A lysine on an exposed loop is the most distinctive residue of this site on a bacterial transcriptional repressor. Beside it lie helices bearing both charged and nonpolar side chains. The binder is a 120-residue nanobody, numbered sequentially rather than by an antibody scheme. All structures and binding outcomes here are computed, and none has been tested experimentally.

Target sequence: MENIEEKLVNLGYKLTKPRVKVLRFLRKTSSTPYSAQDIFKKIQGVDLASVYRVLALFNDLEIANEEFFGKEKKYCLATNPHHHVVCRRCGKTKMVECDHDYGNKFQNFSDIRHQLILTGICNKCK

Starting nanobody: QVQLQESGGGLVQAGGSLRLSCAASGSTSSIFQMGWYRQAPGKEREQVAGIFDDGYTYYADSVKGRFTISRDNDTVYLQMNSLKPEDTAVYYCAADLDEGGDRPSDFDYWGQGTQVTVSS

Computed backbone of the complex, before any changes:
């Protein structure tokens, strides 16, 4: 497992309080996705605008995955390629491993990324 | 208010060792991280190492394996082994507080710096 703090330092980014607090939260919550507002509510000493800026940076650096759950952006730590399945009734979310690779299939495009949200009904909501 | 005082700099031969100290004073109970930066002449200040309030440490690739950061109460140390001429710089101690401002490019408090010179 790569040390993300050292990755940031080696790329020339200072480990400022907003960056460290958001990173610690994402690491603690594993692959569970959270919105910027949820993250803001759960950490202290960092304003909401800073949370957005840090998450944008982390997504650009592939430290965090940005996923759309409807119209809402949610974030999780970018450990292994993965996606989520969400219960349409209660919002229960589980990680699903990604086995898709589109990175080399298109000429004239680079840095290809994909997003996949599966929806269904969990056993408790049947 | 936090004040930081560095010490331990000096002149050393390549391959040698130095130990830097940074004593924090004032309202230190809310310090959530401390770290070391360095600035060589004509270059930008760069992060060297840091330590969080829970003891987790991190290092720049250029010093990893050679430098060790540690903390004893309000004093942070940087043990520098296998020094190279490229390590020549002014070394600065820095600290962030748990309740401080939001400044992504700077720490809340800085020391005055201590010179480290490594001769070949």
């Amino acid at each position: 497992m790569e040390n993300i703090e050292e990755k940031l330092v080696n790329l020339g980014y200072k480990l400022t309080k907003p960056r460290v607090k958001v990173l610690r939260f994402l690491r603690k919550t594993s692959s569970t996705p959270y919105s910027a507002q949820d993250i803001f509510k759960k950490i202290q000493g960092v304003d909401l605008a800073s949370v957005y800026r840090v998450l944008a940076l982390f997504n650009d650096l592939e430290i965090a995955n940005e996923e759309f759950f409807g119209k809402e952006k949610k974030y999780c730590l970018a450990t292994n390629p993965h996606h989520h399945v969400v219960c349409r009734r209660c919002g229960k979310t589980k990680m699903v491993e990604c086995d898709h690779d589109y990175g080399n299939k298109f000429q004239n495009f680079s840095d290809i990324r994909h997003q996949l949200i599966l929806t269904g009904i969990c056993n408790k909501c049947k | 208010q936090v004040q930081l005082q560095e010490s331990g700099g000096g002149l050393v031969q390549a391959g040698g060792s130095l130990r830097l100290s940074c004593a924090a004073s004032g309202s230190t109970s809310s310090i959530f991280q401390m770290g070391w930066y360095r600035q060589a002449p004509g270059k930008e200040r760069e992060q060297v190492a840091g330590i969080f309030d829970d003891g987790y440490t991190y290092y720049a690739d250029s010093v990893k394996g050679r430098f060790t950061i540690s903390r004893d109460n309000d004093t942070v140390y940087l043990q520098m082994n296998s020094l190279k001429p490229e390590d020549t710089a002014v070394y600065y101690c820095a600290a962030d507080l748990d309740e401080g401002g939001d400044r992504p490019s700077d720490f809340d408090y800085w020391g005055q710096g201590t010179q480290v010179t490594v001769s070949s």

In the starting model, binder CDR3 meets that lysine, target Lys14, while CDR2 spans the target from Glu5 to Arg24. Each candidate is compared with the reference, the best design up to that point. Edited residues always belong to the binder, and the residues they touch belong to the target.

The first candidate combines Gln33→Leu in CDR1 with Leu97→Tyr and Ser105→Thr in CDR3. Gln33 hydrogen-bonds to the Leu15 backbone, while the backbones of Leu97 and Ser105 bond to Lys17 and Lys14, respectively. On the modeled evidence, the set is a loss for binding, and it is dropped. The model finds no reliable placement for this binder. Leucine cannot make the side-chain hydrogen bond of Gln33, but no single edit can be blamed.

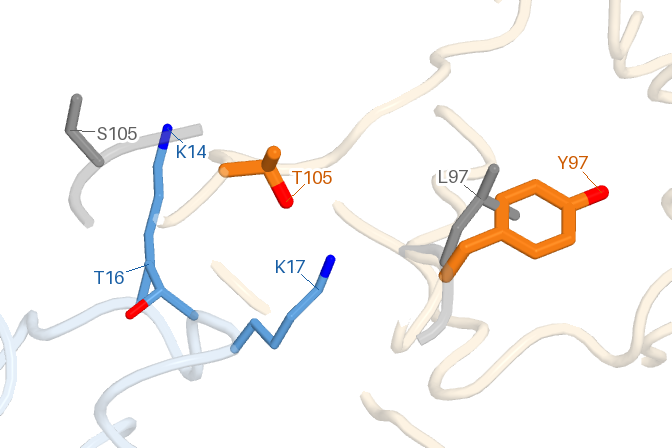
Ser105→Thr and Leu97→Tyr are overlaid on the earlier pose near target Lys14, Thr16 and Lys17, with old side chains gray, new ones orange and target residues blue. Each close-up shows one of several predicted models, with close polar atoms joined by dashes; the description keeps to bonds found in a majority of the models.

Asp98→Gly removes a CDR3 side chain that forms a salt bridge with Lys21. Here binding is predicted to improve greatly, and the candidate becomes the reference. Gly98 only grazes Lys17, but the pose shifts: binder Asp96 gains a salt bridge with Lys14, the Gly101 backbone bonds to the same lysine, and binder Phe52 trades Arg24 for Leu15. Glycine's small size and flexibility probably let the loop settle in a way that outweighs the lost charge pair.

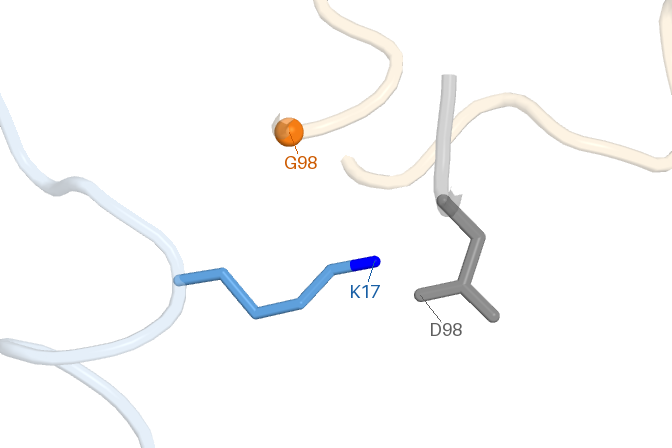
Asp98→Gly is shown near target Lys17, with the old binder laid onto the new pose.

The next candidate carries Asp54→Glu and Tyr59→Lys in CDR2, and Pro104→Tyr in CDR3. Asp54 pairs with Arg24, the Tyr59 backbone bonds to Glu6, and Pro104 lightly brushes Gly12 and Lys14. This binder is predicted to bind more weakly than the reference and is set aside. Glu54 keeps the salt bridge, the Lys59 backbone bonds to Asn3 instead, and Tyr104 rests on Gly12 with a backbone hydrogen bond. Binder Asp61 loses its hold on Asn10, but with gains elsewhere the contacts offer no clear explanation.

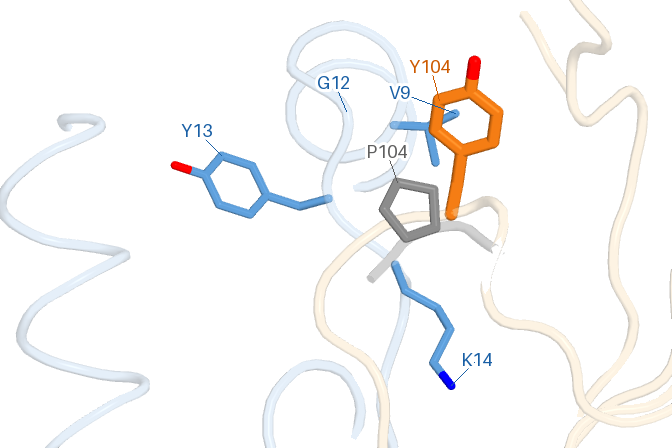
Pro104→Tyr is shown with target Val9, Gly12, Tyr13 and Lys14.

Asp96→Trp replaces the CDR3 residue that forms a salt bridge with Lys14. With tryptophan on the binder, predicted binding is far down, and Asp96 stays. No dependable pose emerges. The edit both removes the lysine's charge partner and inserts a large ring, and either could disrupt the fit.

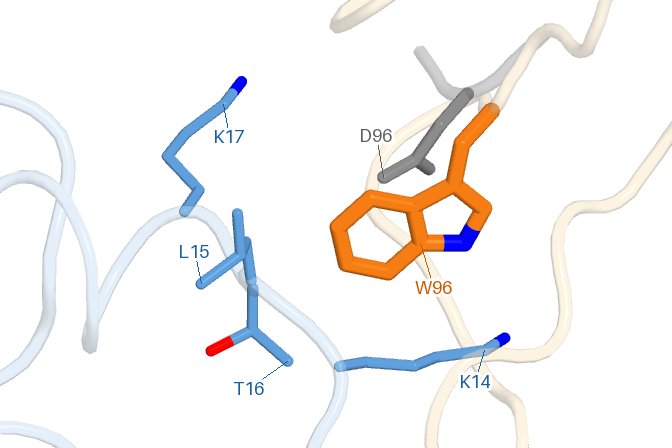
Asp96→Trp is shown with target Lys14, Leu15, Thr16 and Lys17.

Tyr58→Arg alters a CDR2 ring that lies against Glu6, Val9 and Leu15. By the model's estimate, this edit is a loss for binding, so the reference stands. Arg58 forms a salt bridge with Glu6 and still touches Leu15, but leaves Val9. Hydrogen bonds from binder Gln33, Tyr59 and Asp61 also disappear, although some new contacts form. A broad ring seems to suit this partly nonpolar patch better than a flexible, charged chain.

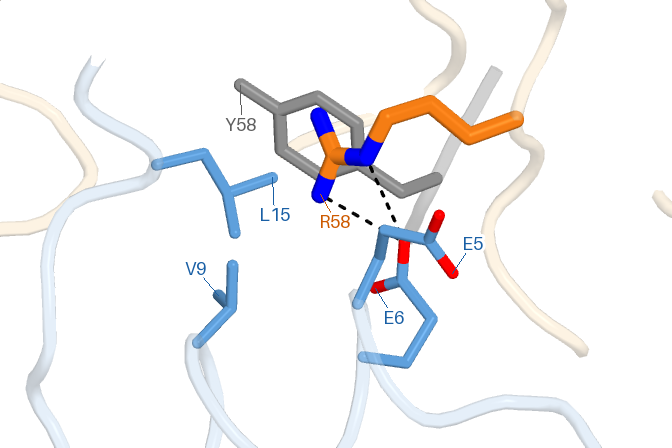
Tyr58→Arg is shown with target Glu5, Glu6, Val9 and Leu15.

Phe52→Tyr in CDR2 is next combined with Leu97→His and Asp102→Asn in CDR3. Phe52 packs against Leu15 and Val20, whereas Leu97 only skims Lys17, and Asp102 sits at the edge of Lys14, Thr16 and Arg19. For this trio, computed binding suffers severely, and none of the edits is kept. The binder has no trustworthy modeled position, so the cause cannot be read from its contacts.

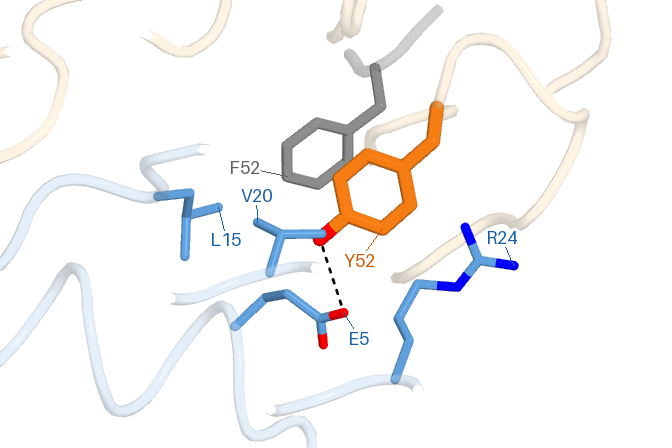
Phe52→Tyr, one edit of this trio, is shown with target Glu5, Leu15, Val20 and Arg24.

Phe52→Tyr is then tested alone, adding just a hydroxyl to the ring that contacts Leu15 and Val20. This binder is expected to bind far more weakly than the reference and is discarded. Again the pose is unresolved, so this edit could by itself account for the preceding result. The hydroxyl may crowd the site or be buried without a hydrogen-bond partner.

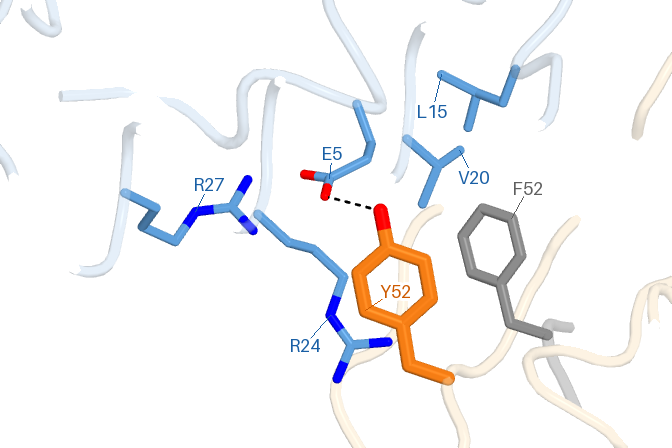
Phe52→Tyr alone is shown with target Glu5, Leu15, Val20, Arg24 and Arg27.

Phe52→Lys puts a flexible, charged chain in place of the same ring on Leu15 and Val20. With this edit, predicted binding falls far below the reference, and Phe52 remains. The model cannot place the binder with confidence. Burying a charge against nonpolar residues is costly, and nearby target Arg24 may add repulsion.

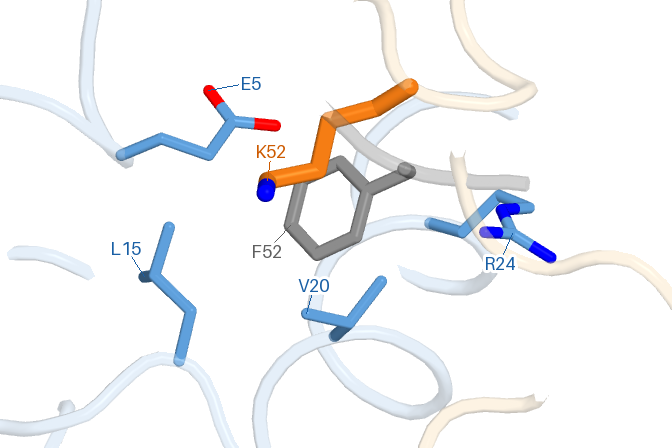
Phe52→Lys is shown with target Glu5, Leu15, Val20 and Arg24.

Another candidate joins Tyr56→Lys in CDR2 with Leu97→Thr and Pro104→Val in CDR3. Tyr56 packs against Glu5 and hydrogen-bonds to it, Leu97 grazes Lys17, and Pro104 brushes Gly12 and Lys14. As modeled, the combination is a gain for binding, and all three edits enter the reference. Val104 packs against Val9, Gly12 and Tyr13 and makes a backbone hydrogen bond with Gly12. Thr97 remains peripheral, and Lys56 sits near the like charge of Arg24. Binder Gly98 also gains a backbone bond with Lys17.

Valine offers a backbone NH that proline lacks, which may help. However, the earlier Tyr104 also bonded to Gly12 in a candidate predicted to be weaker, and none of these edits is isolated.

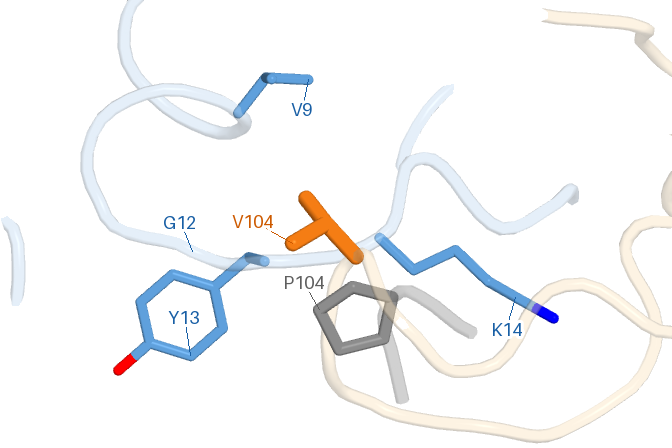
Pro104→Val is shown with target Val9, Gly12, Tyr13 and Lys14.

Phe52→Leu exchanges the ring on Leu15 and Val20 for a smaller, branched side chain. In this case modeled binding improves, and the edit is carried forward. Leu52 keeps both contacts. Around it, binder Asp53 gains a salt bridge with Arg24, Asp54 packs against that arginine, and Lys56 leaves it for Glu5. Taken with the tyrosine and lysine results, this suggests a snug nonpolar site where a compact side chain lets the rest of CDR2 sit more favorably.

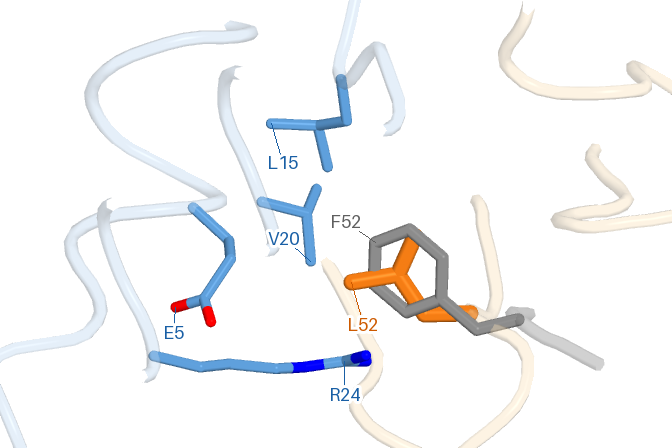
Phe52→Leu is shown with target Glu5, Leu15, Val20 and Arg24.

Asp53→Asn, Tyr58→Glu and Tyr59→Ser change CDR2 together. Asp53 pairs with Arg24, Tyr58 covers Glu6, Val9 and Leu15, and the Tyr59 backbone bonds to Glu6. The resulting binder is predicted to bind more weakly than the reference and is not retained. Asn53 has no stable partner, Ser59 preserves the backbone bond, and Glu58 touches Glu6 and Val9 but loses Leu15. Reduced nonpolar coverage and an acid beside Glu6 are plausible costs, consistent with the Arg58 result, though the edits are not separated here.

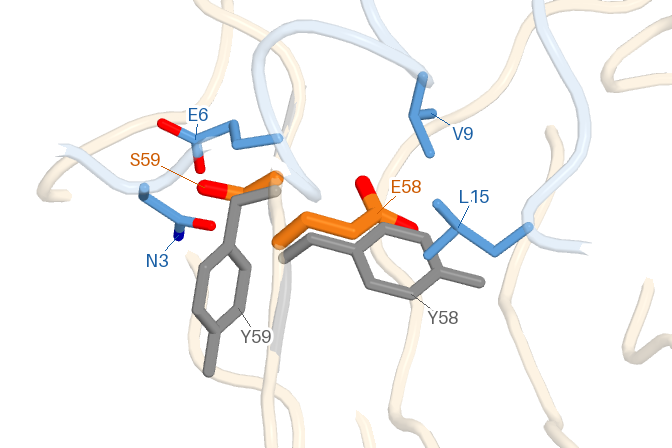
Tyr58→Glu and Tyr59→Ser are shown with target Asn3, Glu6, Val9 and Leu15.

In CDR3, Asp102→Tyr is combined with Val104→Tyr and Phe107→Glu. Asp102 now makes a backbone bond with Lys14, plus a hydrogen bond and salt bridge with Arg19. Val104 packs against Val9 and Gly12 and bonds to the latter's backbone, while Phe107 leans on Lys14. With these edits, computed binding is sharply down, and the reference is unchanged. Tyr102 and Glu107 only graze Lys14, and Tyr104 scarcely reaches Gly12. Binder Gly100 and Arg103 lose their bonds to this loop too. The added rings may prevent close backbone pairing, although individual contributions are unknown.

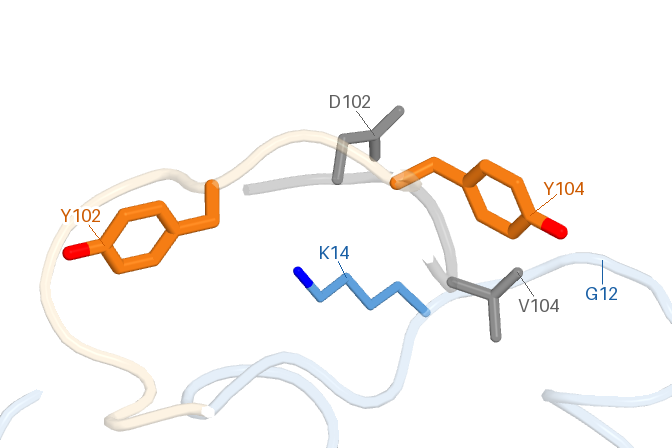
Asp102→Tyr and Val104→Tyr are shown near target Gly12 and Lys14, with the old binder laid onto the new pose.

Phe107→Ile replaces the CDR3 ring that leans on Lys14. By prediction, this is a non-event for binding, and Phe107 is retained. Ile107 has no lasting target contact. Binder Gly101 takes over from Gly100 in bonding to Lys14, and Asp102 packs against Arg19 without its salt bridge. The loop appears able to compensate for the missing ring.

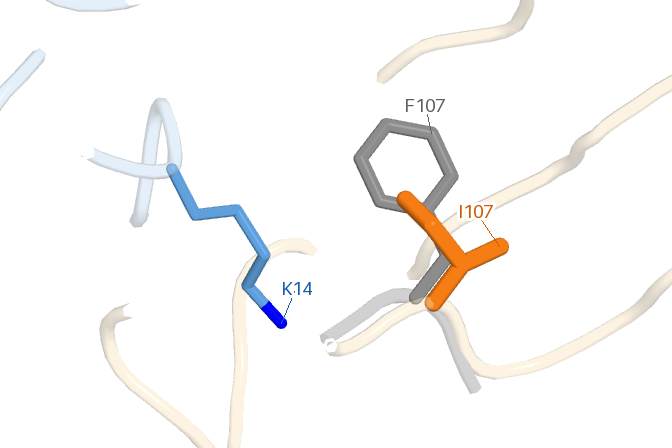
Phe107→Ile is shown with target Lys14.

Asp53→Asn, now alone, neutralizes a CDR2 partner of Arg24. Predicted binding is essentially unaffected, and the edit is not adopted. Asn53 makes no consistent contact, so this salt bridge seems dispensable, perhaps because binder Asp54 remains beside the arginine. The earlier CDR2 loss therefore more likely involves position 58 or 59.

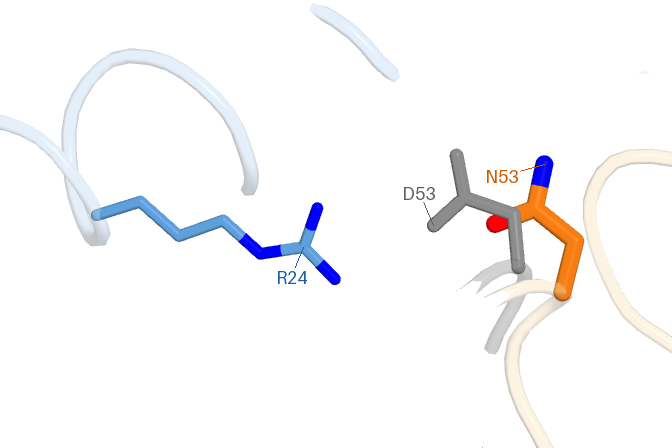
Asp53→Asn is shown with target Arg24.

Arg103→Met changes a CDR3 residue that packs against Gly12 and hydrogen-bonds to its backbone. This binder is expected to bind about as strongly as the reference, which keeps Arg103. Met103 preserves the packing without the hydrogen bond, suggesting that the bond adds little over exposure to water.

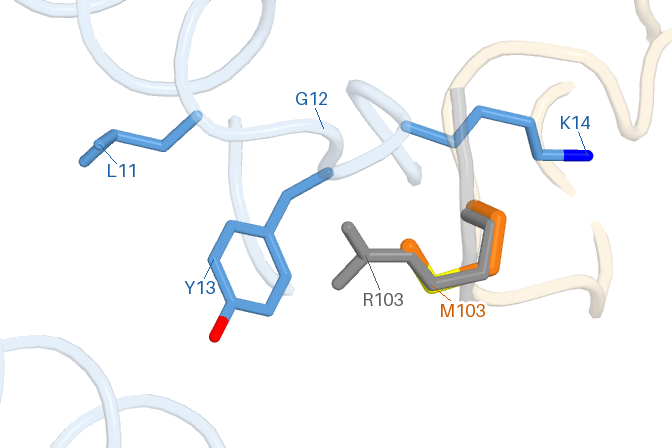
Arg103→Met is shown with target Leu11, Gly12, Tyr13 and Lys14.

Thr97→Ser removes a methyl group from a CDR3 residue that only brushes Lys17. With serine, modeled binding is flat against the reference, and Thr97 stays. Ser97 is equally peripheral, so the methyl probably contributes little to the interface.

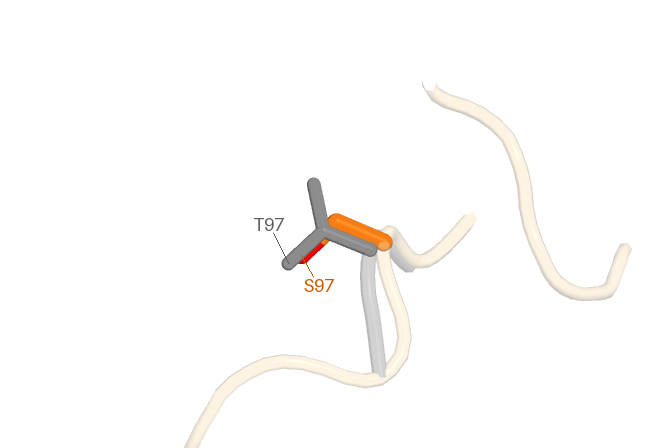
Thr97→Ser is shown, with no target residue close enough to be drawn.

Val104→Ile lengthens the CDR3 side chain on Val9 and Gly12. In the model, the edit makes no appreciable difference to binding, and Val104 is kept. Ile104 preserves that packing and the backbone bond with Gly12, and also reaches Tyr13. Either branched residue seems to cover the patch adequately.

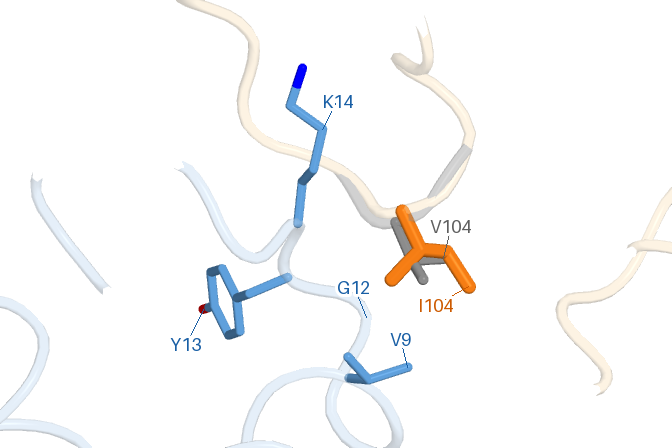
Val104→Ile is shown with target Val9, Gly12, Tyr13 and Lys14.

The best design overall carries Phe52→Leu, Tyr56→Lys, Leu97→Thr, Asp98→Gly and Pro104→Val. Its interface is modeled with confidence, and it is predicted to bind far more strongly than the starting nanobody.

Final nanobody: QVQLQESGGGLVQAGGSLRLSCAASGSTSSIFQMGWYRQAPGKEREQVAGILDDGKTYYADSVKGRFTISRDNDTVYLQMNSLKPEDTAVYYCAADTGEGGDRVSDFDYWGQGTQVTVSS

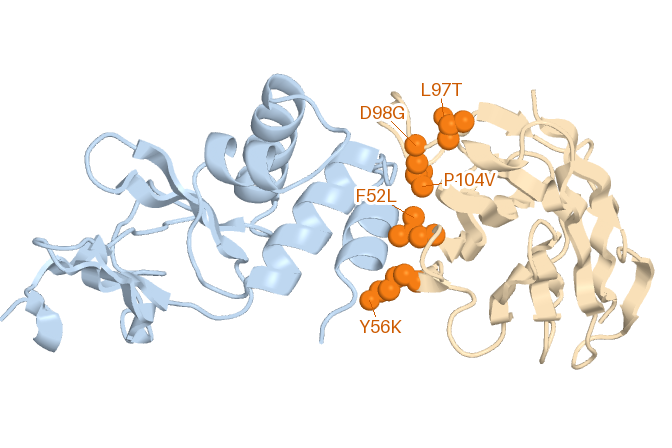
The final complex is shown with the target pale blue, the binder pale orange and the side chains that differ from the start as orange spheres.

The predictions favor a CDR3 that lies closely along the target from Gly12 to Lys17. On the binder, this means aspartate at 96 to pair with Lys14, glycine at 98, and valine or isoleucine at 104 against Val9 and Gly12. The backbones of binder residues 98, 102 and 104 pair with those of target Lys17, Lys14 and Gly12. In CDR2, the models favor compact, nonpolar leucine at 52 on target Leu15 and Val20, and tyrosine at 58 across Glu6, Val9 and Leu15. Binder Asp54 and Lys56 complement target Arg24 and Glu5, though their individual value is untested, while positions 53, 97, 103 and 107 each tolerate the single edit tried.

The predictions disfavor tyrosine or lysine at binder position 52, tryptophan at 96 and arginine at 58. Less certainly, because the edits come in groups, they also disfavor glutamate at 58 and tyrosines at 102 and 104. Close fit and backbone pairing appear to matter more to this target than additional salt bridges.